# A minibinder for the molybdopterin synthase sulfur carrier subunit

The binder, an 87-residue miniprotein, covered a largely hydrophobic patch of strands on the Alteromonas molybdopterin synthase sulfur carrier subunit, along with the adjoining loops and the edge of a helix. Every structure and binding outcome here was predicted, and nothing was measured.

Target: MMKVKLFAQIREVTGTESLEMAVPDDATIEGVRQALMAKGPQWQQALSANVLCACNQTLCDGTMVVSEQDEVAFFPPVTGG

Starting binder: ELSGIKVNVYDADTLNLVDYGTLDENGEFEFSSSEYKDYLFYFTKEDGEQIGIALYDKDDGEQILYSSNKEEKFKIKVNLNKILKIQ

In silico complex, binder last:
């Protein structure tokens, strides 16, 4: 199982601060994002924008490969950045 | 190499910009607030490259740093004035 942390309005909109999930068939950050969005419309709303991502406390993009025991985090996008 | 690092501070619920500045010569940024809220700190280079995000969680008092380079650590000092009550 891998761990996912959700912050700020992503956390508020989904009602979820953290969860454990299986590594998706597409074993990347993008695969994780798509699997979470499939959980329902609140998840689609929170994660459909260009969210910022981290793997094991290192900022990354959606192409980063994920594995068992990894910790993935999603942050809301902000303007001016 | 911390010179010129910009900091934007957002209310974690509304994403309104509430403060901004640059890291000081010690790599520290001080933020003070009378509100008891979560805050997000976004760190960017002058060219716009996102190099770090920090979260201040009001309930735990924890500061978690996510950075583009695990060997670089930013120091963030957050002061919440818990004595002031907003009516």
């Amino acid at each position: 199982m891998m761990k996912v942390k959700l912050f700020a309005q992503i956390r508020e909109v989904t009602g979820t601060e953290s969860l454990e999930m299986a590594v998706p068939d597409d074993a990347t950050i993008e695969g994780v994002r798509q699997a979470l969005m499939a959980k329902g419309p609140q998840w689609q709303q929170a994660l459909s924008a260009n969210v910022l991502c981290a793997c094991n406390q290192t900022l990354c993009d959606g192409t980063m490969v994920v594995s068992e025991q990894d910790e993935v985090a999603f942050f809301p996008p902000v303007t001016g950045g | 190499e911390l010179s010129g690092i910009k900091v934007n501070v957002y209310d974690a619920d509304t994403l309104n910009l509430v403060d901004y500045g640059t890291l000081d010569e010690n790599g520290e940024f001080e933020f003070s607030s009378s509100e008891y809220k979560d805050y997000l700190f976004y760190f960017t280079k002058e060219d716009g490259e996102q190099i770090g995000i920090a979260l201040y969680d009001k309930d735990d008092g924890e500061q978690i740093l996510y950075s583009s380079n695990k060997e670089e650590k930013f120091k963030i000092k957050v002061n919440l004035n818990k004595i002031l009550k907003i009516q």

Each mutant was built on the template, meaning the best design up to that point, and compared with it. Mutations always refer to the binder.

## The target's tail and strand face

The first mutant combined Y10V and D13H. Binder Tyr10 had rested on Val78 and hydrogen-bonded to the Thr79 backbone in the target's tail, while Asp13 lay near the target's like-charged Glu12. Against the template, the prediction was far worse. No reliable binding pose emerged, perhaps because valine lacked the reach of tyrosine.

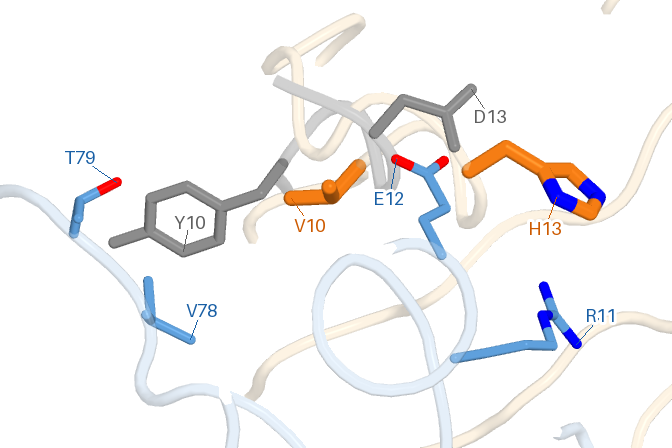
Y10V and D13H near target Glu12, Val78 and Thr79, with old side chains gray, new ones orange and target residues blue. Each close-up shows one of several predicted models, with close polar atoms joined by dashes; only those that persist from model to model count as bonds in the text.

L40A and Y42V replaced a leucine touching target Ala8 and Pro76, and a tyrosine that met target Leu52 and Val78 and hydrogen-bonded to the Pro76 backbone. The complex was predicted to be much weaker than the template's. Its arrangement was uncertain, and shrinking both side chains probably left too little hydrophobic surface.

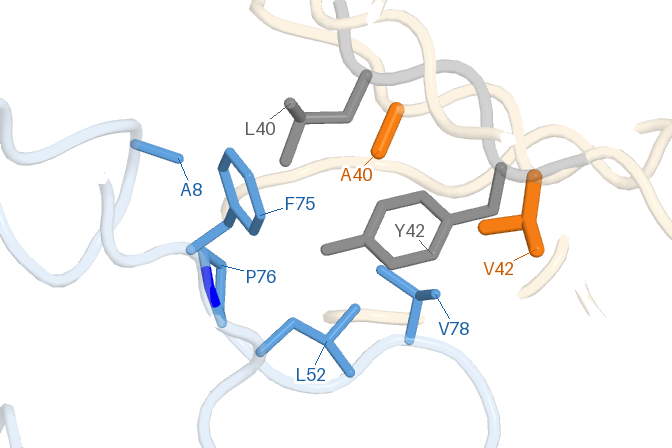
L40A and Y42V beside target Ala8, Leu52, Pro76 and Val78.

I53L, D57L, Y66E and S68T came together. Binder Ile53 had contacted target Leu52, Leu59 and Phe75, and Tyr66 had spanned target Phe7, Ala54, Gln57, Leu59, Ala73 and Phe75. The other two only grazed the target. With these mutations, predicted binding came out far weaker. The binder could not be placed with confidence, plausibly because glutamate put a charge on a hydrophobic patch.

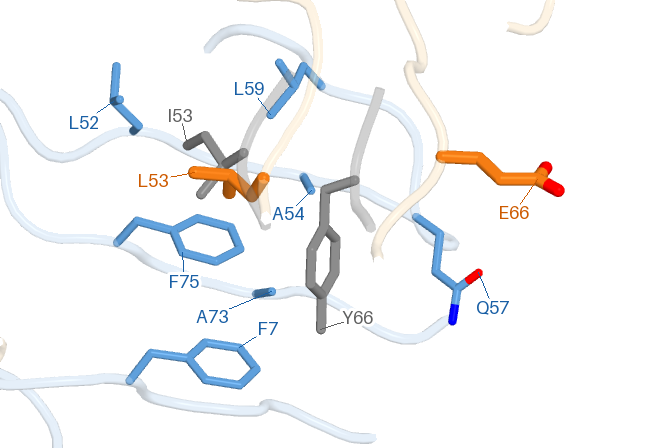
I53L and Y66E, laid onto the template's pose, near target Phe7, Leu59 and Phe75.

## The polar rim and its neighbors

D13K, I64E and S67P changed the aspartate near target Glu12, an isoleucine brushing target Gln57, and a serine with backbone hydrogen bonds to target Gln57 and Leu59. Their effect was to strengthen predicted binding, and this mutant became the template. Binder Lys13 lay against Glu12, Glu64 formed a salt bridge with target Lys5, and Leu55 gained contact with target Phe75. Pro67, lacking an amide hydrogen, kept only the Leu59 bond. Better charge matching may have outweighed that loss.

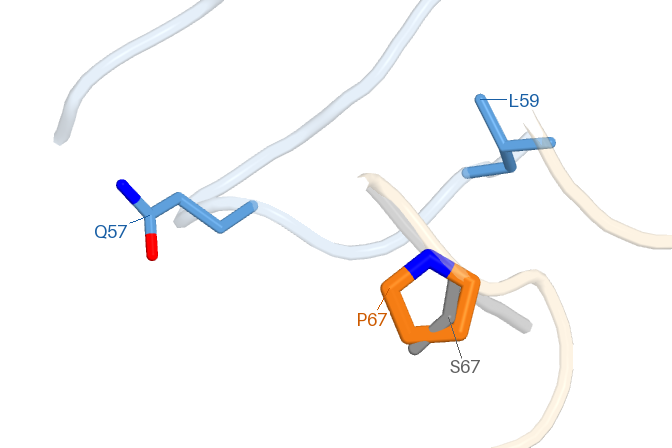
S67P beside target Gln57 and Leu59.

The next mutant carried A12L, Y42W and I53F. Binder Ala12 had touched target Ala8 and shared a backbone hydrogen bond with Gln9, while Tyr42 and Ile53 both met target Leu52. The set was likely a major setback. Modelling found no dependable pose, suggesting that three larger side chains overcrowded the interface.

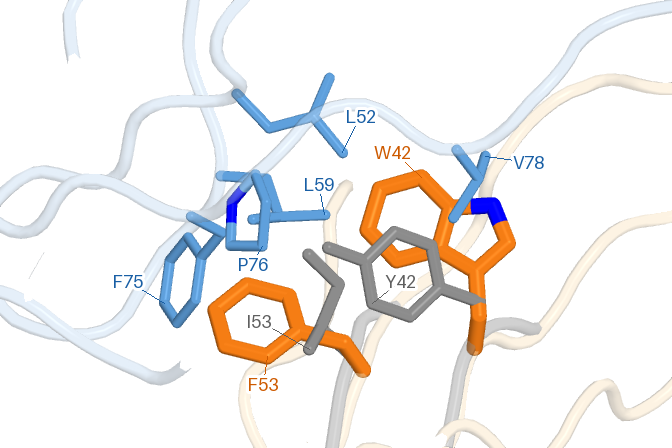
Y42W and I53F, laid onto the template's pose, near target Leu52, Phe75 and Val78.

## The loop against Gln9 and Pro76

Y10M, L15R and Y42F altered both tyrosines on target Val78 and the leucine against target Gln9 and Pro76. Relative to the template, they made a poorer predicted binder. Met10 touched target Val78 and Thr79, and Arg15 added hydrogen bonds to Gln9 and the Pro77 backbone. However, Phe42 had no hydroxyl for the Pro76 backbone, and binder Ala12 and Lys13 lost their contacts. Those losses apparently exceeded the gains.

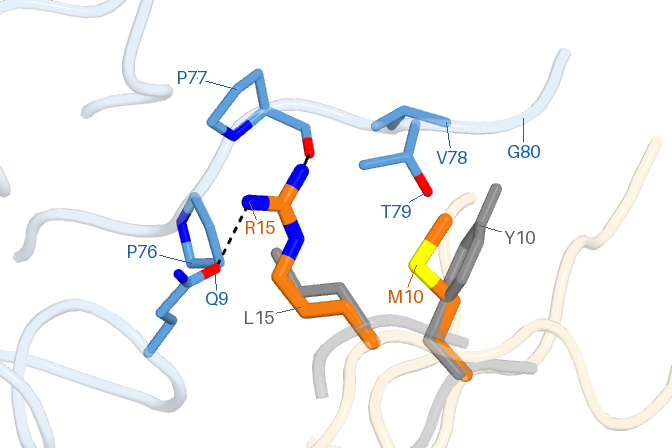
Y10M and L15R near target Gln9, Pro77, Val78 and Thr79.

L15F, D38A and G52R replaced the same leucine, an aspartate salt-bridged to target Arg11, and a glycine just reaching target Leu59. This mutant compared very poorly with the template in prediction. It had no convincing pose, and either the added bulk or the missing salt bridge could have been responsible.

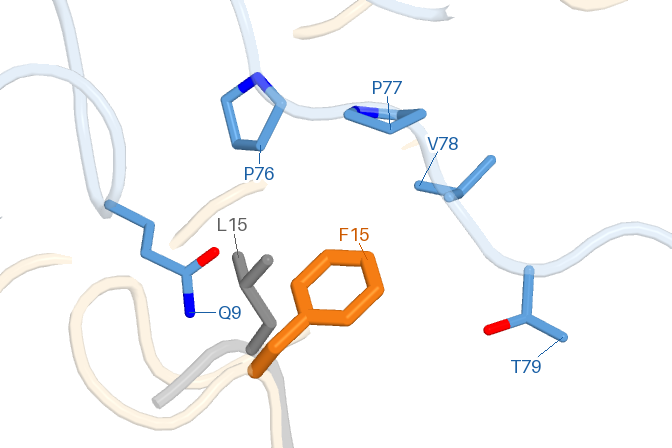
L15F, laid onto the template's pose, near target Gln9 and Pro76.

L15M came with L55A, Y56F and Q63V. Besides Leu15, only binder Leu55 had steady contacts, with target Phe7 and Phe75. The modelled complex bound more tightly, and all four mutations entered the template. Met15 reached target Ala8 as well as Gln9 and Pro76, while Ala55 kept only Phe7. A backbone hydrogen bond to Gln9 appeared at binder Thr14 as the one at Ala12 disappeared. Flexible methionine may have fitted this loop well, though it was never tested alone.

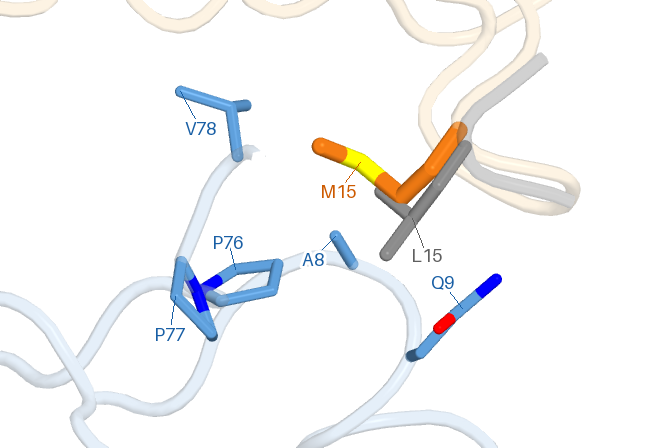
L15M against target Ala8, Gln9 and Pro76.

## Around Leu59

Y66Q, P67S and S68V changed the tyrosine on the target's strand face, the proline bonded to the target Leu59 backbone, and a serine touching Leu59. Predicted binding came out weaker than the template's. Ser67 restored the backbone bond to target Gln57 and Val68 still met Leu59. Gln66 hydrogen-bonded to the Gln57 backbone but lost target Phe7 and Leu59, so polar bonds seemed a poor substitute for the ring's coverage.

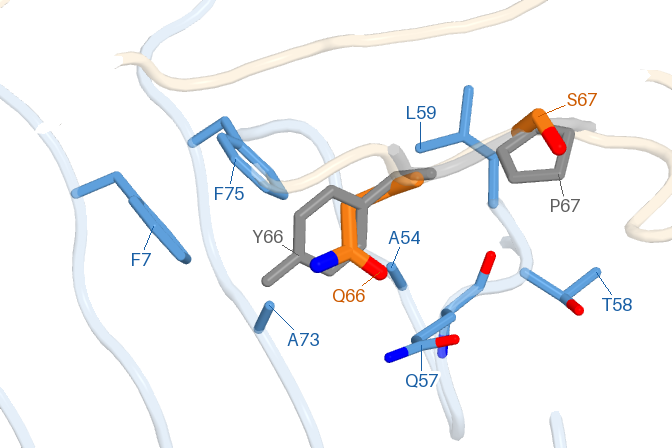
Y66Q and P67S near target Phe7, Gln57, Leu59 and Phe75.

G52A, D60S and N79Y involved the glycine at the edge of target Leu59 and two positions without lasting contacts. They left predicted binding about as it was, and the template stayed. Ala52 still only skimmed Leu59, and the others remained off the interface.

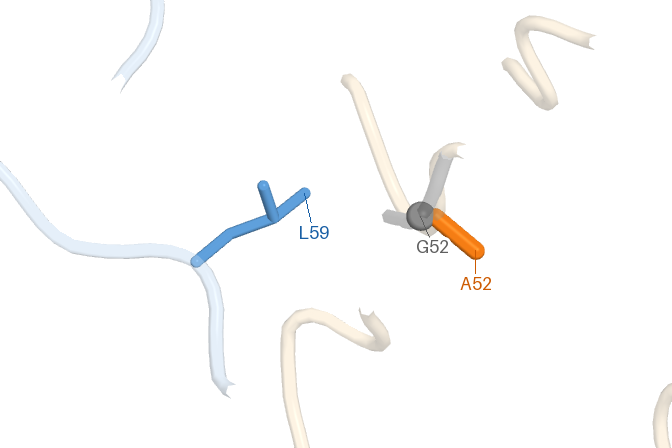
G52A beside target Leu59.

G52A was tried again with E1S and L23T, at two other positions lacking steady contacts. The combination was likely an improvement and became the template. Contacts were essentially unchanged and did not explain the gain. Since the previous mutant also had Ala52, that residue could not simply take the credit.

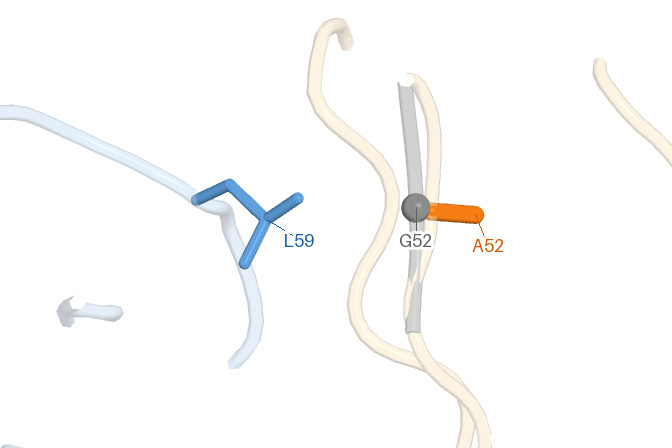
G52A and the neighboring target Leu59.

## The tail and the edges of the site

Y10E, Y42F and L65Y replaced the two tyrosines on target Val78 and a leucine grazing target Gln57. The result was a poorer predicted binder than the template. Glu10 traded Val78 for hydrogen bonds with target Thr79, Phe42 again lacked the Pro76 bond, and Tyr65 stayed marginal. Binder Met15 and Leu40 gained contacts, while Thr14 and Gln50 lost theirs. Both Y42F mutants fared worse, hinting that the hydroxyl mattered, but both also changed Tyr10.

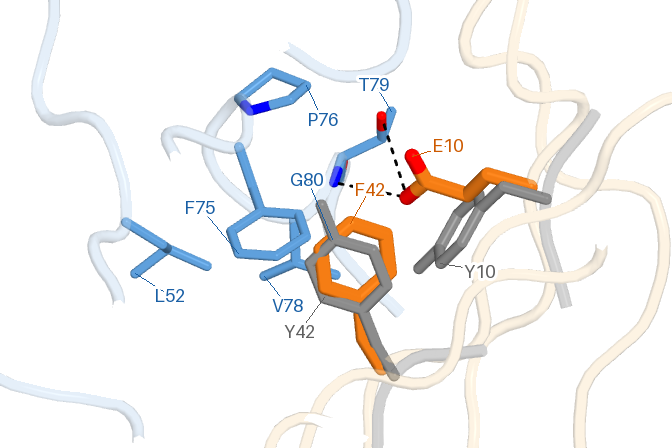
Y10E and Y42F near target Pro76, Val78 and Thr79.

M15Y, L65N and P67L changed the methionine on target Ala8, Gln9 and Pro76, the leucine near target Gln57, and the proline bonded to target Leu59. The prediction was worse than for the template. Tyr15 left Ala8 and Gln9 for the target's tail, and binder Tyr10 lost Val78. Leu67 and Glu64 gained hydrogen bonds to Gln57, although Glu64 also neared the target's like-charged Glu71. The rigid ring at position 15 may have disturbed the loop's fit.

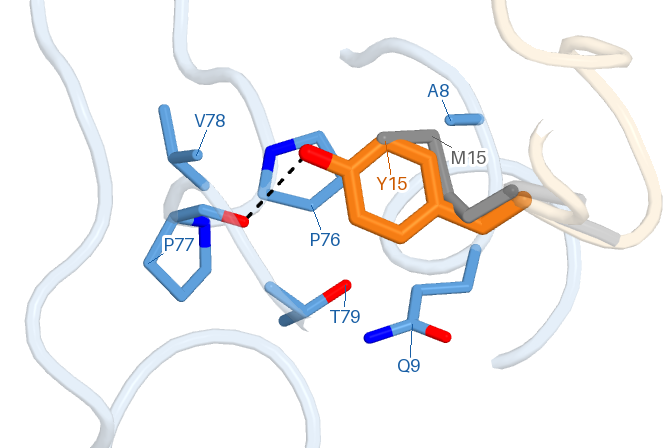
M15Y near target Ala8, Gln9, Pro76 and Thr79.

N69S and K70S replaced an asparagine with no stable contact and a lysine resting on target Thr58. The complex was predicted to bind about as tightly as the template's, and neither was kept. Ser70 let go of Thr58 and Ser69 hardly reached it, suggesting that this contact contributed little.

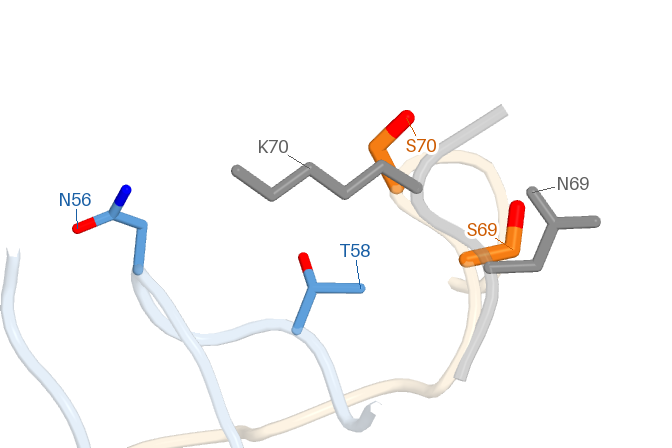
N69S and K70S near target Asn56 and Thr58.

## Around Phe7 and Phe75

L40M, A52V, I53Y and Y66K were combined. Binder Leu40 now touched target Phe7, Ala52 bordered target Leu59, and Ile53 and Tyr66 both covered target Leu59 and Phe75. Predicted binding came out much weaker. No trustworthy pose was found, and a charged lysine and a bulky tyrosine probably suited this patch badly.

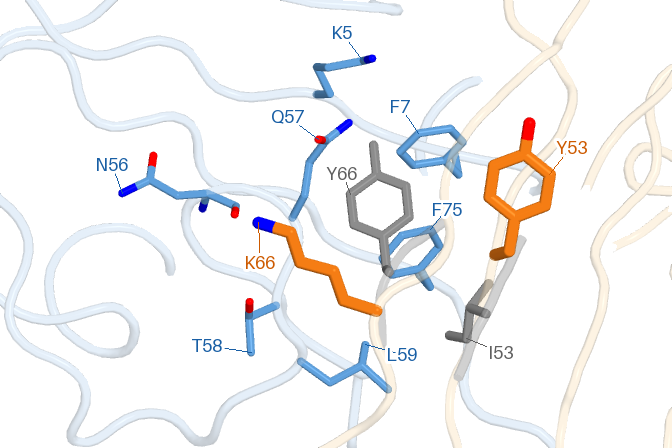
I53Y and Y66K, laid onto the template's pose, near target Phe7, Leu59 and Phe75.

Y10F, K13M, L40F and K70R altered residues touching target Val78, Glu12, Phe7 and Thr58, respectively. They sharply weakened predicted binding. All four contacts survived, and Phe40 added target Ala8 and Phe75, so the contacts did not account for the drop. Crowding at position 40 or the lost charge near Glu12 were possible causes.

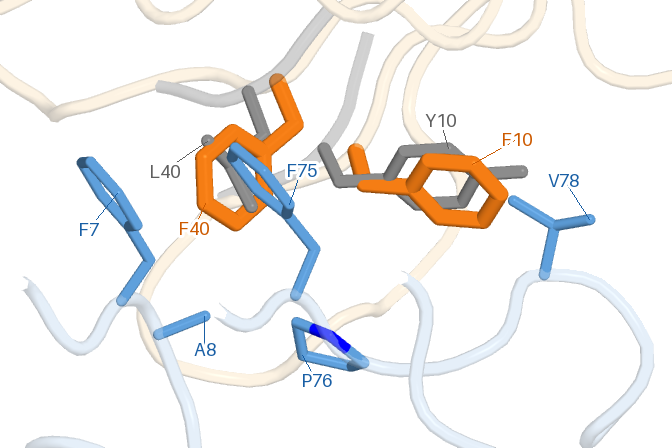
Y10F and L40F near target Phe7, Ala8, Phe75 and Val78.

## Positions off the interface

S34D and E72M changed two loop residues with no steady target contact. The pair was likely an improvement and was carried into the template. Neither new residue engaged the target, and binder Lys70 lost target Thr58, so the interface offered no explanation.

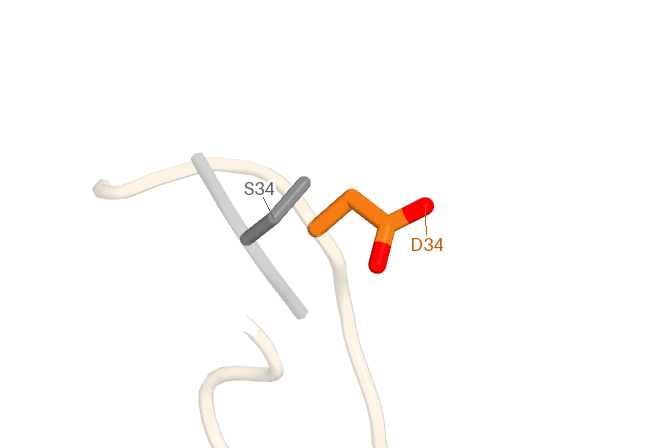
S34D, with no target residue close enough to draw.

S3K and E62K also fell at positions without persistent contacts. They gave a roughly equivalent predicted binder and were not retained. Both lysines stayed clear of the target, which may be why the added charge mattered little.

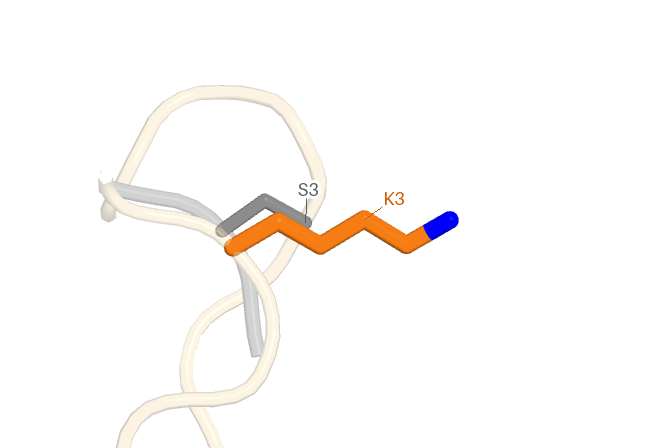
S3K, with no target residue near enough to show.

## Ala8 and the strand face

A12Y and Y66A replaced an alanine just brushing target Ala8 and Gln9, and the tyrosine covering target Phe7, Ala54, Gln57, Ala73 and Phe75. The prediction was far worse than the template's. Tyr12 met target Phe7, Ala8 and Arg11 and hydrogen-bonded to the Ala8 backbone, but Ala66 kept only Gln57. The new ring apparently could not compensate for uncovering the strand face.

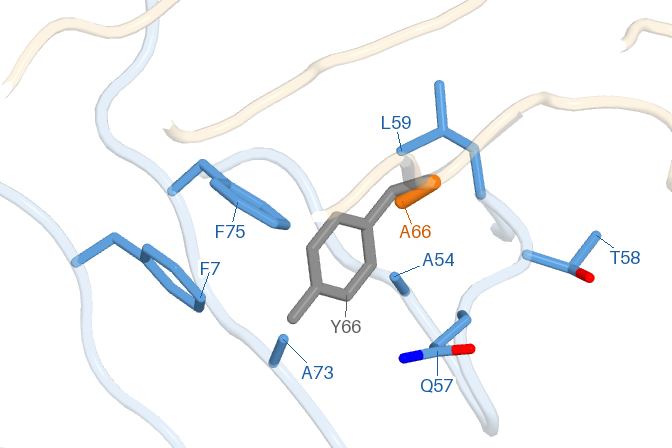
Y66A near target Phe7, Ala54, Gln57, Ala73 and Phe75.

## The best design and the target's preferences

The best design was the template that gained S34D and E72M, on top of E1S, D13K, L15M, L23T, G52A, L55A, Y56F, Q63V, I64E and S67P. It was predicted to bind far better than the start, with a confidently modelled interface.

Final binder: SLSGIKVNVYDAKTMNLVDYGTTDENGEFEFSSDEYKDYLFYFTKEDGEQIAIAAFDKDDGEVELYPSNKEMKFKIKVNLNKILKIQ

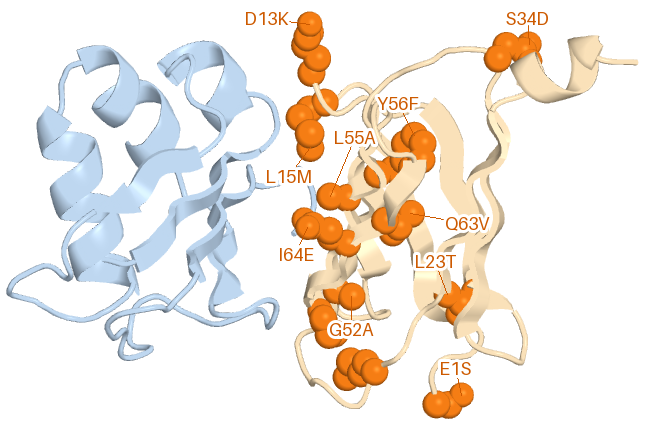
The final complex, with the target pale blue, the binder pale orange and side chains that differ from the start as orange spheres.

Mutations always came in groups, so preferences at single positions remained inferences. The predictions favored a hydrophobic center, with the aromatic ring of binder Tyr66 over target Phe7, Ala54, Ala73 and Phe75, and aliphatic Ile53 and Leu40 against target Leu52, Leu59, Phe75 and Phe7. At the target's tail they favored binder Tyr10 and Tyr42 on Val78, with the Tyr42 hydroxyl available to the Pro76 backbone. Around the rim they favored a flexible, nonpolar Met15 against target Ala8, Gln9 and Pro76, a backbone bond from position 67 to target Leu59, and complementary charges, with binder Lys13 by target Glu12 and binder Glu64 by target Lys5.

The predictions argued against small, polar or charged replacements for Tyr66, rings at binder positions 15, 40 and 53, and giving up hydrophobic coverage for extra hydrogen bonds.